Scientist: The target is a bacterial response regulator.

Target sequence: MNVTALQQMTVLFVDDEEIAREQMKMVLSSFCKNTICVGSADQALAALQEHHPDIVLTDIRMPGLSGIELLNAVKQKDASVAVVIVSAHSESEYLLDAFRYKADGYLLKPFNFHEMLELLSDIATQKEAASSERKQGPDNRDFLLKILDTLGGRRAEIMEYVINHLDADNLFHGTYDEVAEALSASKPTVVATFQIMLEKNVLTRLKYGTYRMNVDATI

Starting minibinder: MSLEEIIKILEKILKSLRKALKKAKKGGNSEKNQEELYTLASMIWQIYQIIKFLKKEIKKEKKKKKK

All structures and binding effects discussed here are computed by a model, not measured in a laboratory.

The first variant makes Lys25Arg and Gln34Met in the binder. Lys25 hydrogen-bonds to the target's Ser29 and Met26 backbone, while Gln34 only grazes its Gln7 and Ser30. What happens?

Colleague: Predicted affinity is higher, and this becomes the parent sequence. Arg25 keeps the backbone bond and trades the target's Ser29 for Ser30, while Met34 rests against its Phe31. Methionine's flexible, nonpolar side chain plausibly suits that ring, though either mutation could supply the gain.

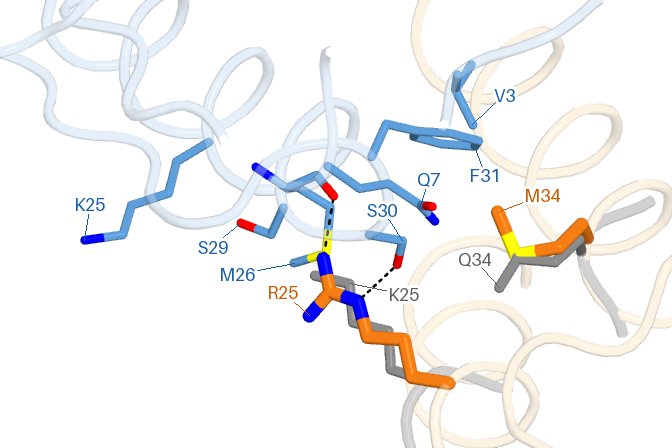
Lys25Arg and Gln34Met near the target's Met26, Ser29, Ser30 and Phe31, with old side chains gray, new ones orange and target residues blue. Throughout, dashed lines are the polar contacts of just the one model drawn; some don't hold up in repeat predictions, and the text doesn't count them.

Scientist: What about Ala20Gln, Leu37Gln and Lys56Arg? Leu37 brushes the target's Ser30 and Phe31, and the other two make no lasting contact.

Colleague: Predicted affinity is about the same, so the parent sequence stays. Gln37 lies against the target's Ser30 and hydrogen-bonds to it, with no evident net benefit. Gln20 and Arg56 remain off the interface.

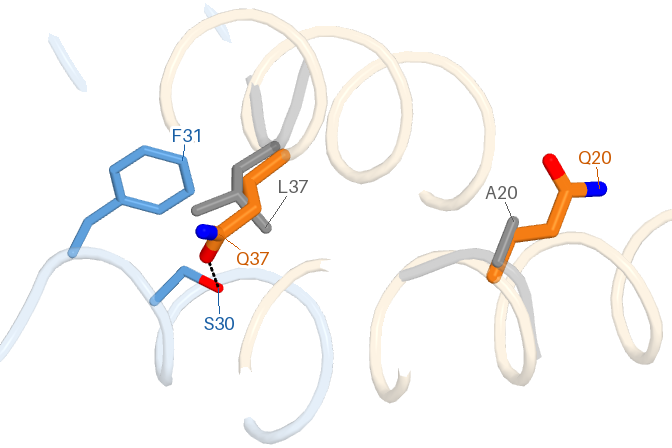
Leu37Gln and Ala20Gln, with the target's Ser30 and Phe31.

Scientist: Next come Tyr38Trp and Tyr48Met. Tyr38 sits against the target's Phe31, Phe113 and Leu117 and hydrogen-bonds to its His114. Tyr48 covers the target's Ile19 and Gln23.

Colleague: Predicted affinity is far lower, and the model cannot place the binder reliably. Tryptophan may fit the first site poorly, or methionine may miss the broad ring surface at the second.

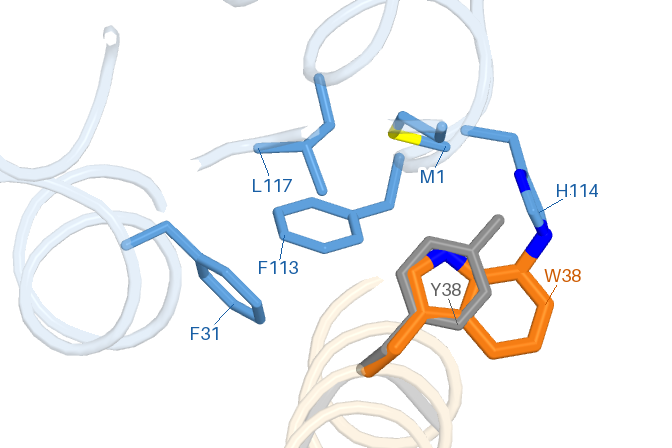
Tyr38Trp among the target's Phe31, Phe113, His114 and Leu117.

Scientist: And Arg18Lys with Leu37Tyr? Arg18 hydrogen-bonds to the target's Gln23 and leans on its Met26, while Leu37 skims its Ser30 and Phe31.

Colleague: This pair has lower predicted affinity. Lys18 keeps the same partners, and Tyr37 presses more fully on the target's Ser30 and Phe31, so the contacts don't explain the loss.

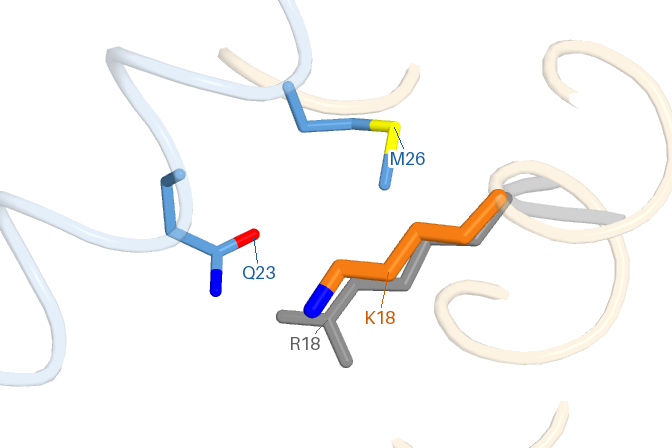
Arg18Lys beside the target's Gln23 and Met26.

Scientist: Take Met34Ile, Ala41Arg and Gln49Tyr. On the target, Met34 touches Phe31, Ala41 sits against Val27 and Phe113, and Gln49 hydrogen-bonds to the Phe111 backbone.

Colleague: Predicted affinity is much lower, with no dependable binding arrangement. I suspect Arg41, which would force a long, charged side chain into a nonpolar spot occupied by a methyl group. The other mutations may contribute too.

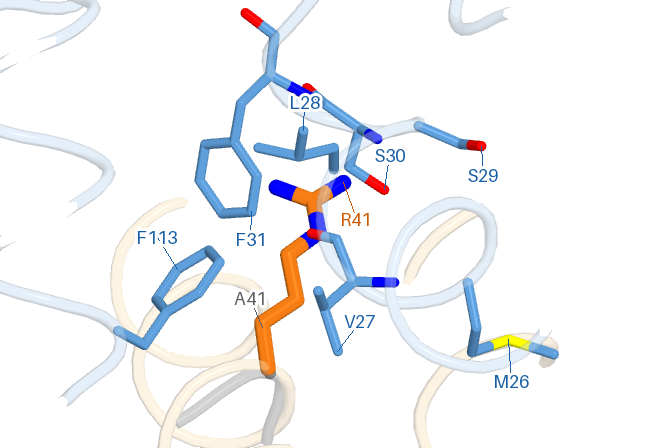
Ala41Arg, overlaid on the parent's pose, near the target's Val27, Phe31 and Phe113.

Scientist: How do Arg18Tyr, Arg25Trp and Leu37Ile fare? The arginines hydrogen-bond to the target's Gln23, Ser30 and Met26 backbone, and Leu37 lightly touches its Ser30 and Phe31.

Colleague: They give far lower predicted affinity and leave the binder's placement uncertain. Rigid aromatic rings probably cannot reproduce the reach and hydrogen bonding of the arginines, although no mutation is tested alone.

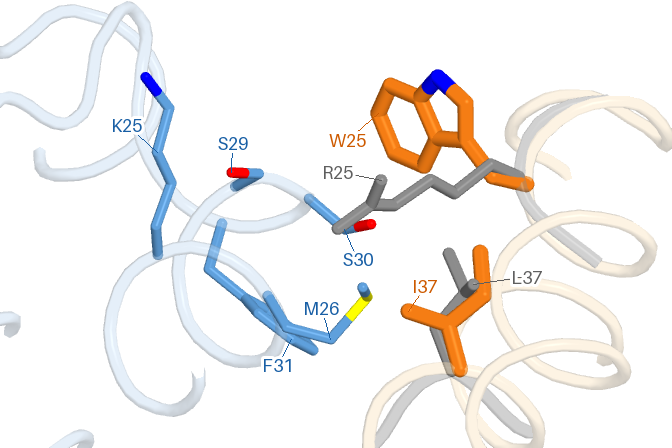
Arg25Trp and Leu37Ile, overlaid on the parent's pose, near the target's Met26, Ser30 and Phe31.

Scientist: Consider Ala41Glu and Tyr48Trp. Ala41 faces the target's Val27 and Phe113, and Tyr48 its Ile19 and Gln23.

Colleague: Predicted affinity is far lower, and no trustworthy complex emerges. Burying a carboxylate against nonpolar residues is costly, so position 41 may tolerate neither charge, perhaps for lack of room. The bulkier Trp48 could also be responsible.

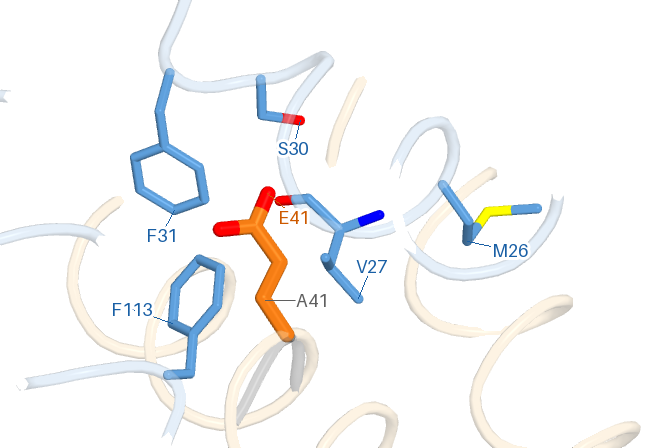
Ala41Glu, overlaid on the parent's pose, near the target's Val27 and Phe113.

Scientist: What of Lys22Gln, Tyr48Gly and Lys52Phe? Lys22 rests on the target's Met26, Tyr48 covers its Ile19 and Gln23, and Lys52 forms a salt bridge with its Glu17.

Colleague: The result is much lower predicted affinity. Gln22 loses contact, Gly48 scarcely reaches the target's Gln23, and Phe52 only grazes its Glu17. The binder's Trp45 gains a backbone-mediated hydrogen bond with that Gln23, but Arg18 and Gln49 lose their bonds. Glycine removes a whole ring and tends to destabilize helices, making it a likely contributor.

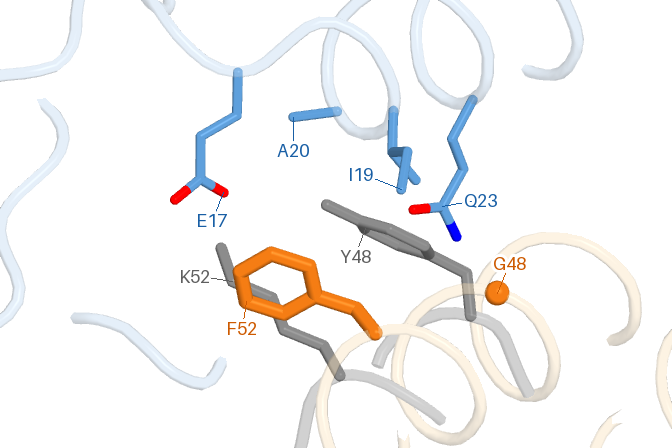
Tyr48Gly and Lys52Phe facing the target's Glu17, Ile19 and Gln23.

Scientist: Then Arg18Leu, Tyr38Val and Gln49Trp? Arg18 and Gln49 hydrogen-bond to the target's Gln23 and Phe111 backbone respectively, while Tyr38 spans its Phe31, Phe113, His114 and Leu117.

Colleague: Predicted affinity comes out far lower. Leu18 retains only the target's Met26, Val38 only its Phe31, and Trp49 lies on its Lys109 and Pro110. The binder's Met34 and Leu37 gain packing, while Leu21 and Ser42 lose theirs. The added nonpolar contacts apparently cannot replace the lost hydrogen bonds and tyrosine ring.

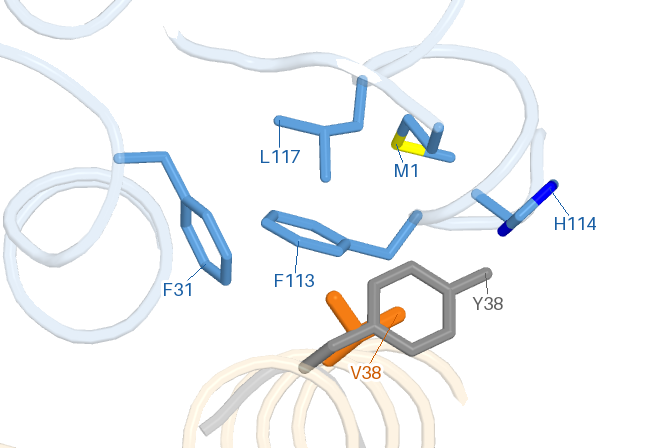
Tyr38Val with the target's Phe31, Phe113, His114 and Leu117.

Scientist: Another variant combines Ile13Glu, Leu37Gln and Ile47Thr. Neither isoleucine has a steady target contact, and Leu37 just brushes the target's Ser30 and Phe31.

Colleague: Here predicted affinity is higher, and all three mutations enter the parent sequence. Gln37 sits against the target's Ser30 and hydrogen-bonds to it, and the binder's Tyr48 gains a hydrogen bond to the target's Glu17. Glu13 and Thr47 stay off the interface. Since Leu37Gln brings no gain in its earlier combination, they may help indirectly, perhaps by adjusting how the binder's helices sit.

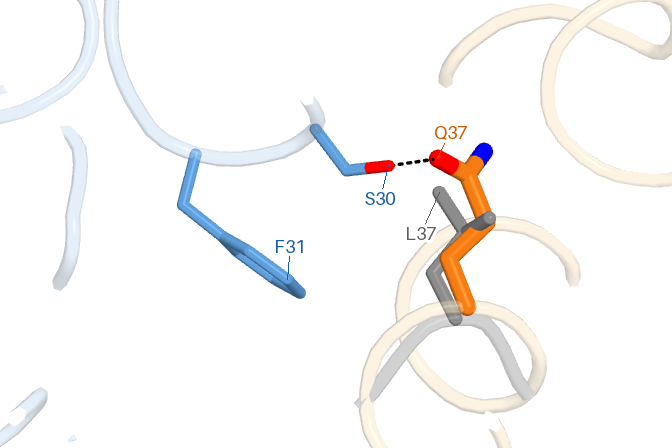
Leu37Gln beside the target's Ser30 and Phe31.

Scientist: What do Ala41Pro and Ile44Val do? Both original residues touch the target's Val27, and Ala41 also meets its Phe113.

Colleague: Predicted affinity is far lower, and the model finds no convincing way to seat the binder. Proline lacks the backbone NH that a helix needs, so it probably distorts the second helix in the middle of the binding face.

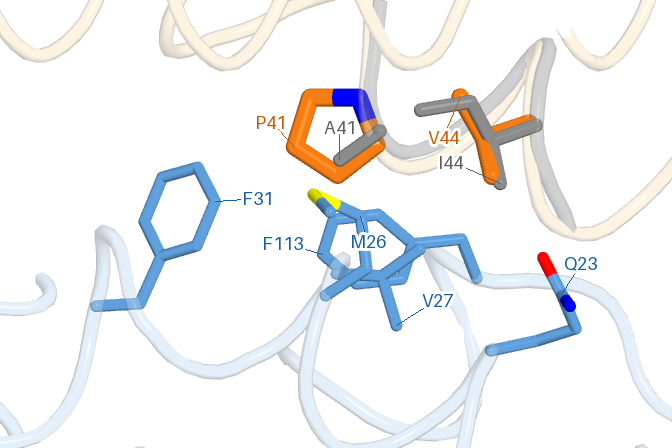
Ala41Pro and Ile44Val, overlaid on the parent's pose, near the target's Val27 and Phe113.

Scientist: And Lys8Val, Ser16Glu and Lys52Ser? Of these, only Lys52 engages the target, through its salt bridge to Glu17.

Colleague: Predicted affinity is essentially unchanged, and the parent sequence stands. Ser52 hardly reaches the target's Glu17, and Val8 and Glu16 make no steady contact. The salt bridge seems dispensable, perhaps because water competes for those charges.

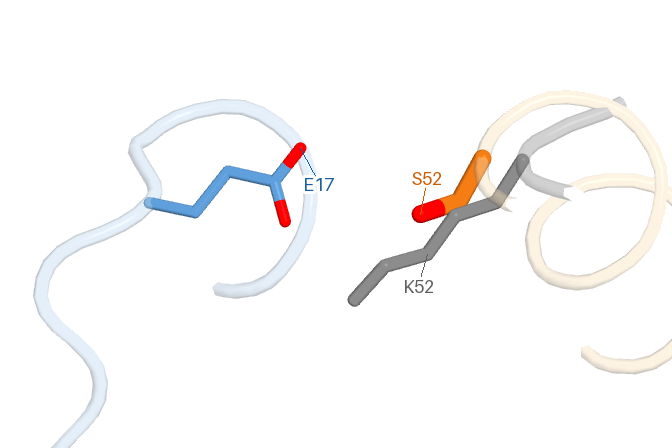
Lys52Ser opposite the target's Glu17.

Scientist: Take Leu14Tyr, Arg25Ile and Met34Arg. Leu14 grazes the target's Gln23, Arg25 bonds to its Met26 backbone and leans on its Ser30, and Met34 lies on its Phe31.

Colleague: That combination has much lower predicted affinity. Tyr14 packs against and hydrogen-bonds to the target's Gln23, but Ile25 and Arg34 make only glancing contacts, and the binder's Arg18 and Gln49 lose their hydrogen bonds. Isoleucine's side chain cannot bond to a backbone, and arginine probably suits the target's Phe31 less well than methionine.

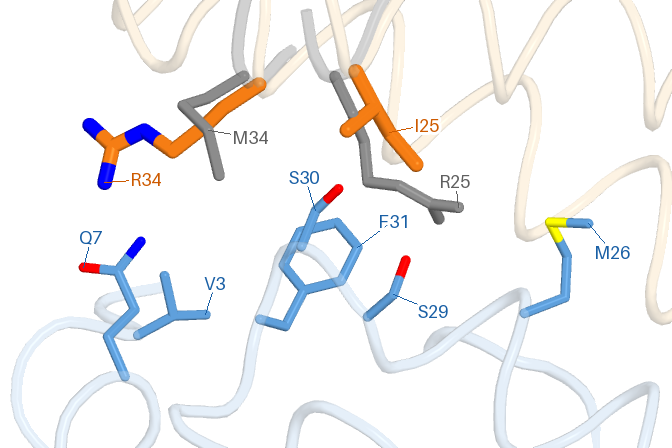
Met34Arg and Arg25Ile near the target's Gln7, Met26, Ser30 and Phe31.

Scientist: How about Leu14Gln and Tyr38Thr? Leu14 skims the target's Gln23. Tyr38 contacts its Phe31, Phe113 and Leu117, and both touches and hydrogen-bonds to its His114.

Colleague: Predicted affinity is lower. Thr38 still touches the target's Phe31 and His114 but loses the rest, including the hydrogen bond, presumably because it is too short. Gln14 bonds to the target's Gln23 while the binder's Arg18 lets go, so that looks like an exchange of partners.

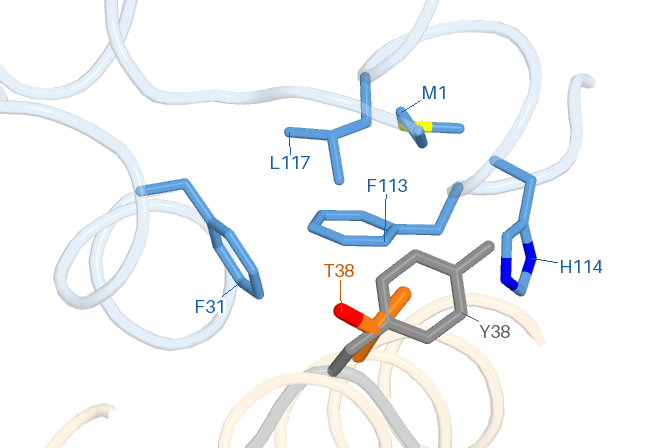
Tyr38Thr among the target's Phe31, Phe113, His114 and Leu117.

Scientist: Now Tyr38Phe, Ile44Leu and Tyr48Ile. Tyr38 occupies that same patch, and Ile44 touches the target's Val27. Tyr48 hydrogen-bonds to the target's Glu17 and covers its Ile19, Ala20 and Gln23.

Colleague: Far lower affinity is predicted. Phe38 keeps the packing and adds the target's Met1, but has no hydroxyl for its His114. Leu44 adds the target's Met26, while Ile48 retains only its Gln23. The binder's Arg18 and Gln49 lose their hydrogen bonds, and Ser42 leaves the target's Phe113. Losing both tyrosines plausibly loosens the whole interface, though their shares can't be separated.

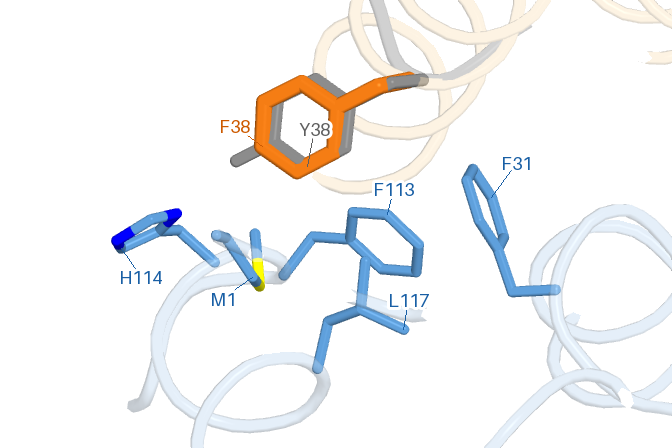
Tyr38Phe with the target's Met1, Phe31, Phe113, His114 and Leu117.

Scientist: What about Ala20Gln, Lys22Arg and Glu61Asp? Lys22 rests on the target's Met26, and the others have no lasting contact.

Colleague: There is little change in predicted affinity, so none is kept. Arg22 rests on the same methionine, probably serving as an equivalent long side chain, and Gln20 and Asp61 stay clear of the target.

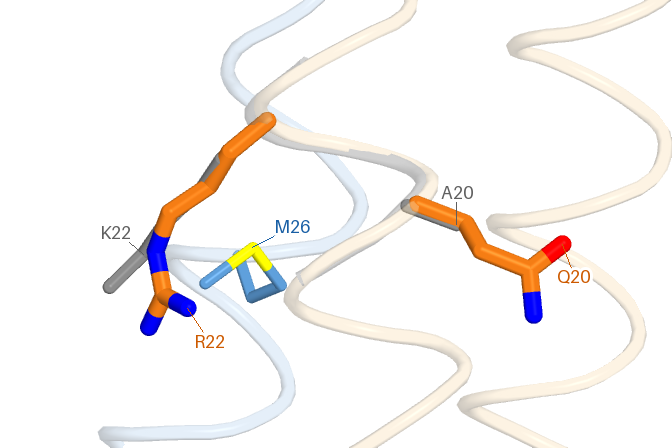
Lys22Arg and Ala20Gln, with the target's Met26.

Scientist: And Asn29Lys with Ile44Val? The binder's Asn29 lies in a loop without steady target contact, while Ile44 meets the target's Val27.

Colleague: Predicted affinity holds about level, and the parent sequence stays. Val44 keeps its contact, Lys29 brushes the target's Gln7 and Ser30, and the binder's Met34 also reaches that serine. Valine seems adequate here, which points to proline as the main problem in the Ala41Pro variant.

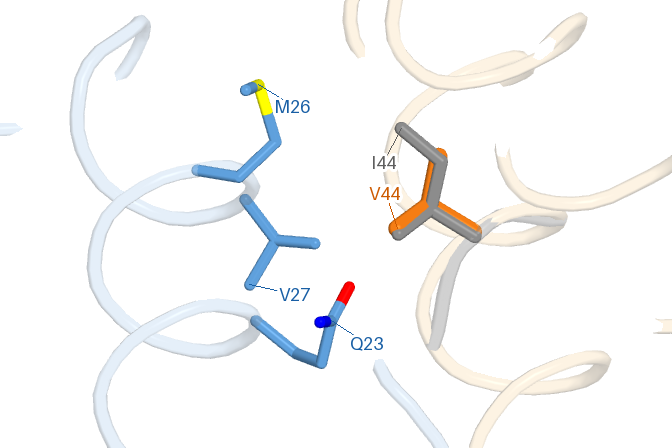
Ile44Val near the target's Gln23, Met26 and Val27.

Scientist: Consider Arg18Gln, Lys22Arg and Lys52Ser. Arg18 bonds to the target's Gln23, both Arg18 and Lys22 touch its Met26, and Lys52 pairs with its Glu17.

Colleague: Predicted affinity is about the same, so these are not carried forward. Gln18 preserves both the hydrogen bond and the packing, Arg22 only grazes the target's Met26, and Ser52 makes no steady contact. Positive charge appears unnecessary at positions 18 and 52.

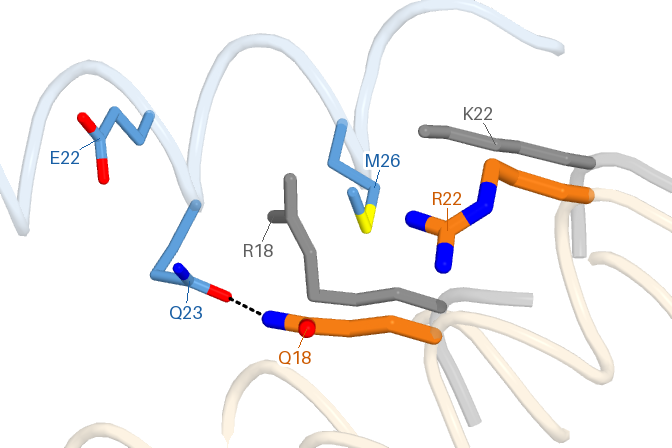
Arg18Gln and Lys22Arg near the target's Glu22, Gln23 and Met26.

Scientist: Which design is best overall?

Colleague: The one carrying Ile13Glu, Lys25Arg, Gln34Met, Leu37Gln and Ile47Thr. Its predicted affinity is far higher than the starting design's, and its interface is modelled with confidence.

Final sequence: MSLEEIIKILEKELKSLRKALKKARKGGNSEKNMEEQYTLASMIWQTYQIIKFLKKEIKKEKKKKKK

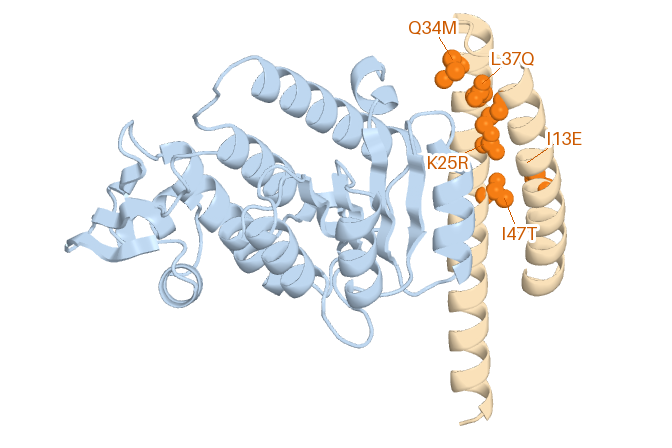
The final complex, with the target pale blue, the binder pale orange and side chains that differ from the start as orange spheres.

Scientist: So what does this target want from a binder?

Colleague: The predictions favor a helix that covers the target's Val27, Phe31 and Phe113 with a closely fitting, largely nonpolar face. That means alanine at binder position 41, isoleucine or valine at 44, and tyrosines at 38 and 48, whose rings pack while their hydroxyls reach the target's His114 and Glu17. Trp45 contacts the target broadly, from Gln23 to Phe113, and like Gln49 bonds to its Phe111 backbone, though Trp45 itself is never varied.

Around that core, they favor arginine or glutamine at 18 for the target's Gln23, arginine at 25 for its Met26 backbone, methionine at 34 for its Phe31, and glutamine at 37 for its Ser30. The binder's Lys52 salt bridge looks optional. Since mutations always come in groups, individual preferences remain inferences, but the predictions argue against charge or proline at 41, replacing either tyrosine, and trading the hydrogen bonds at 18, 25 and 49 for hydrophobic bulk.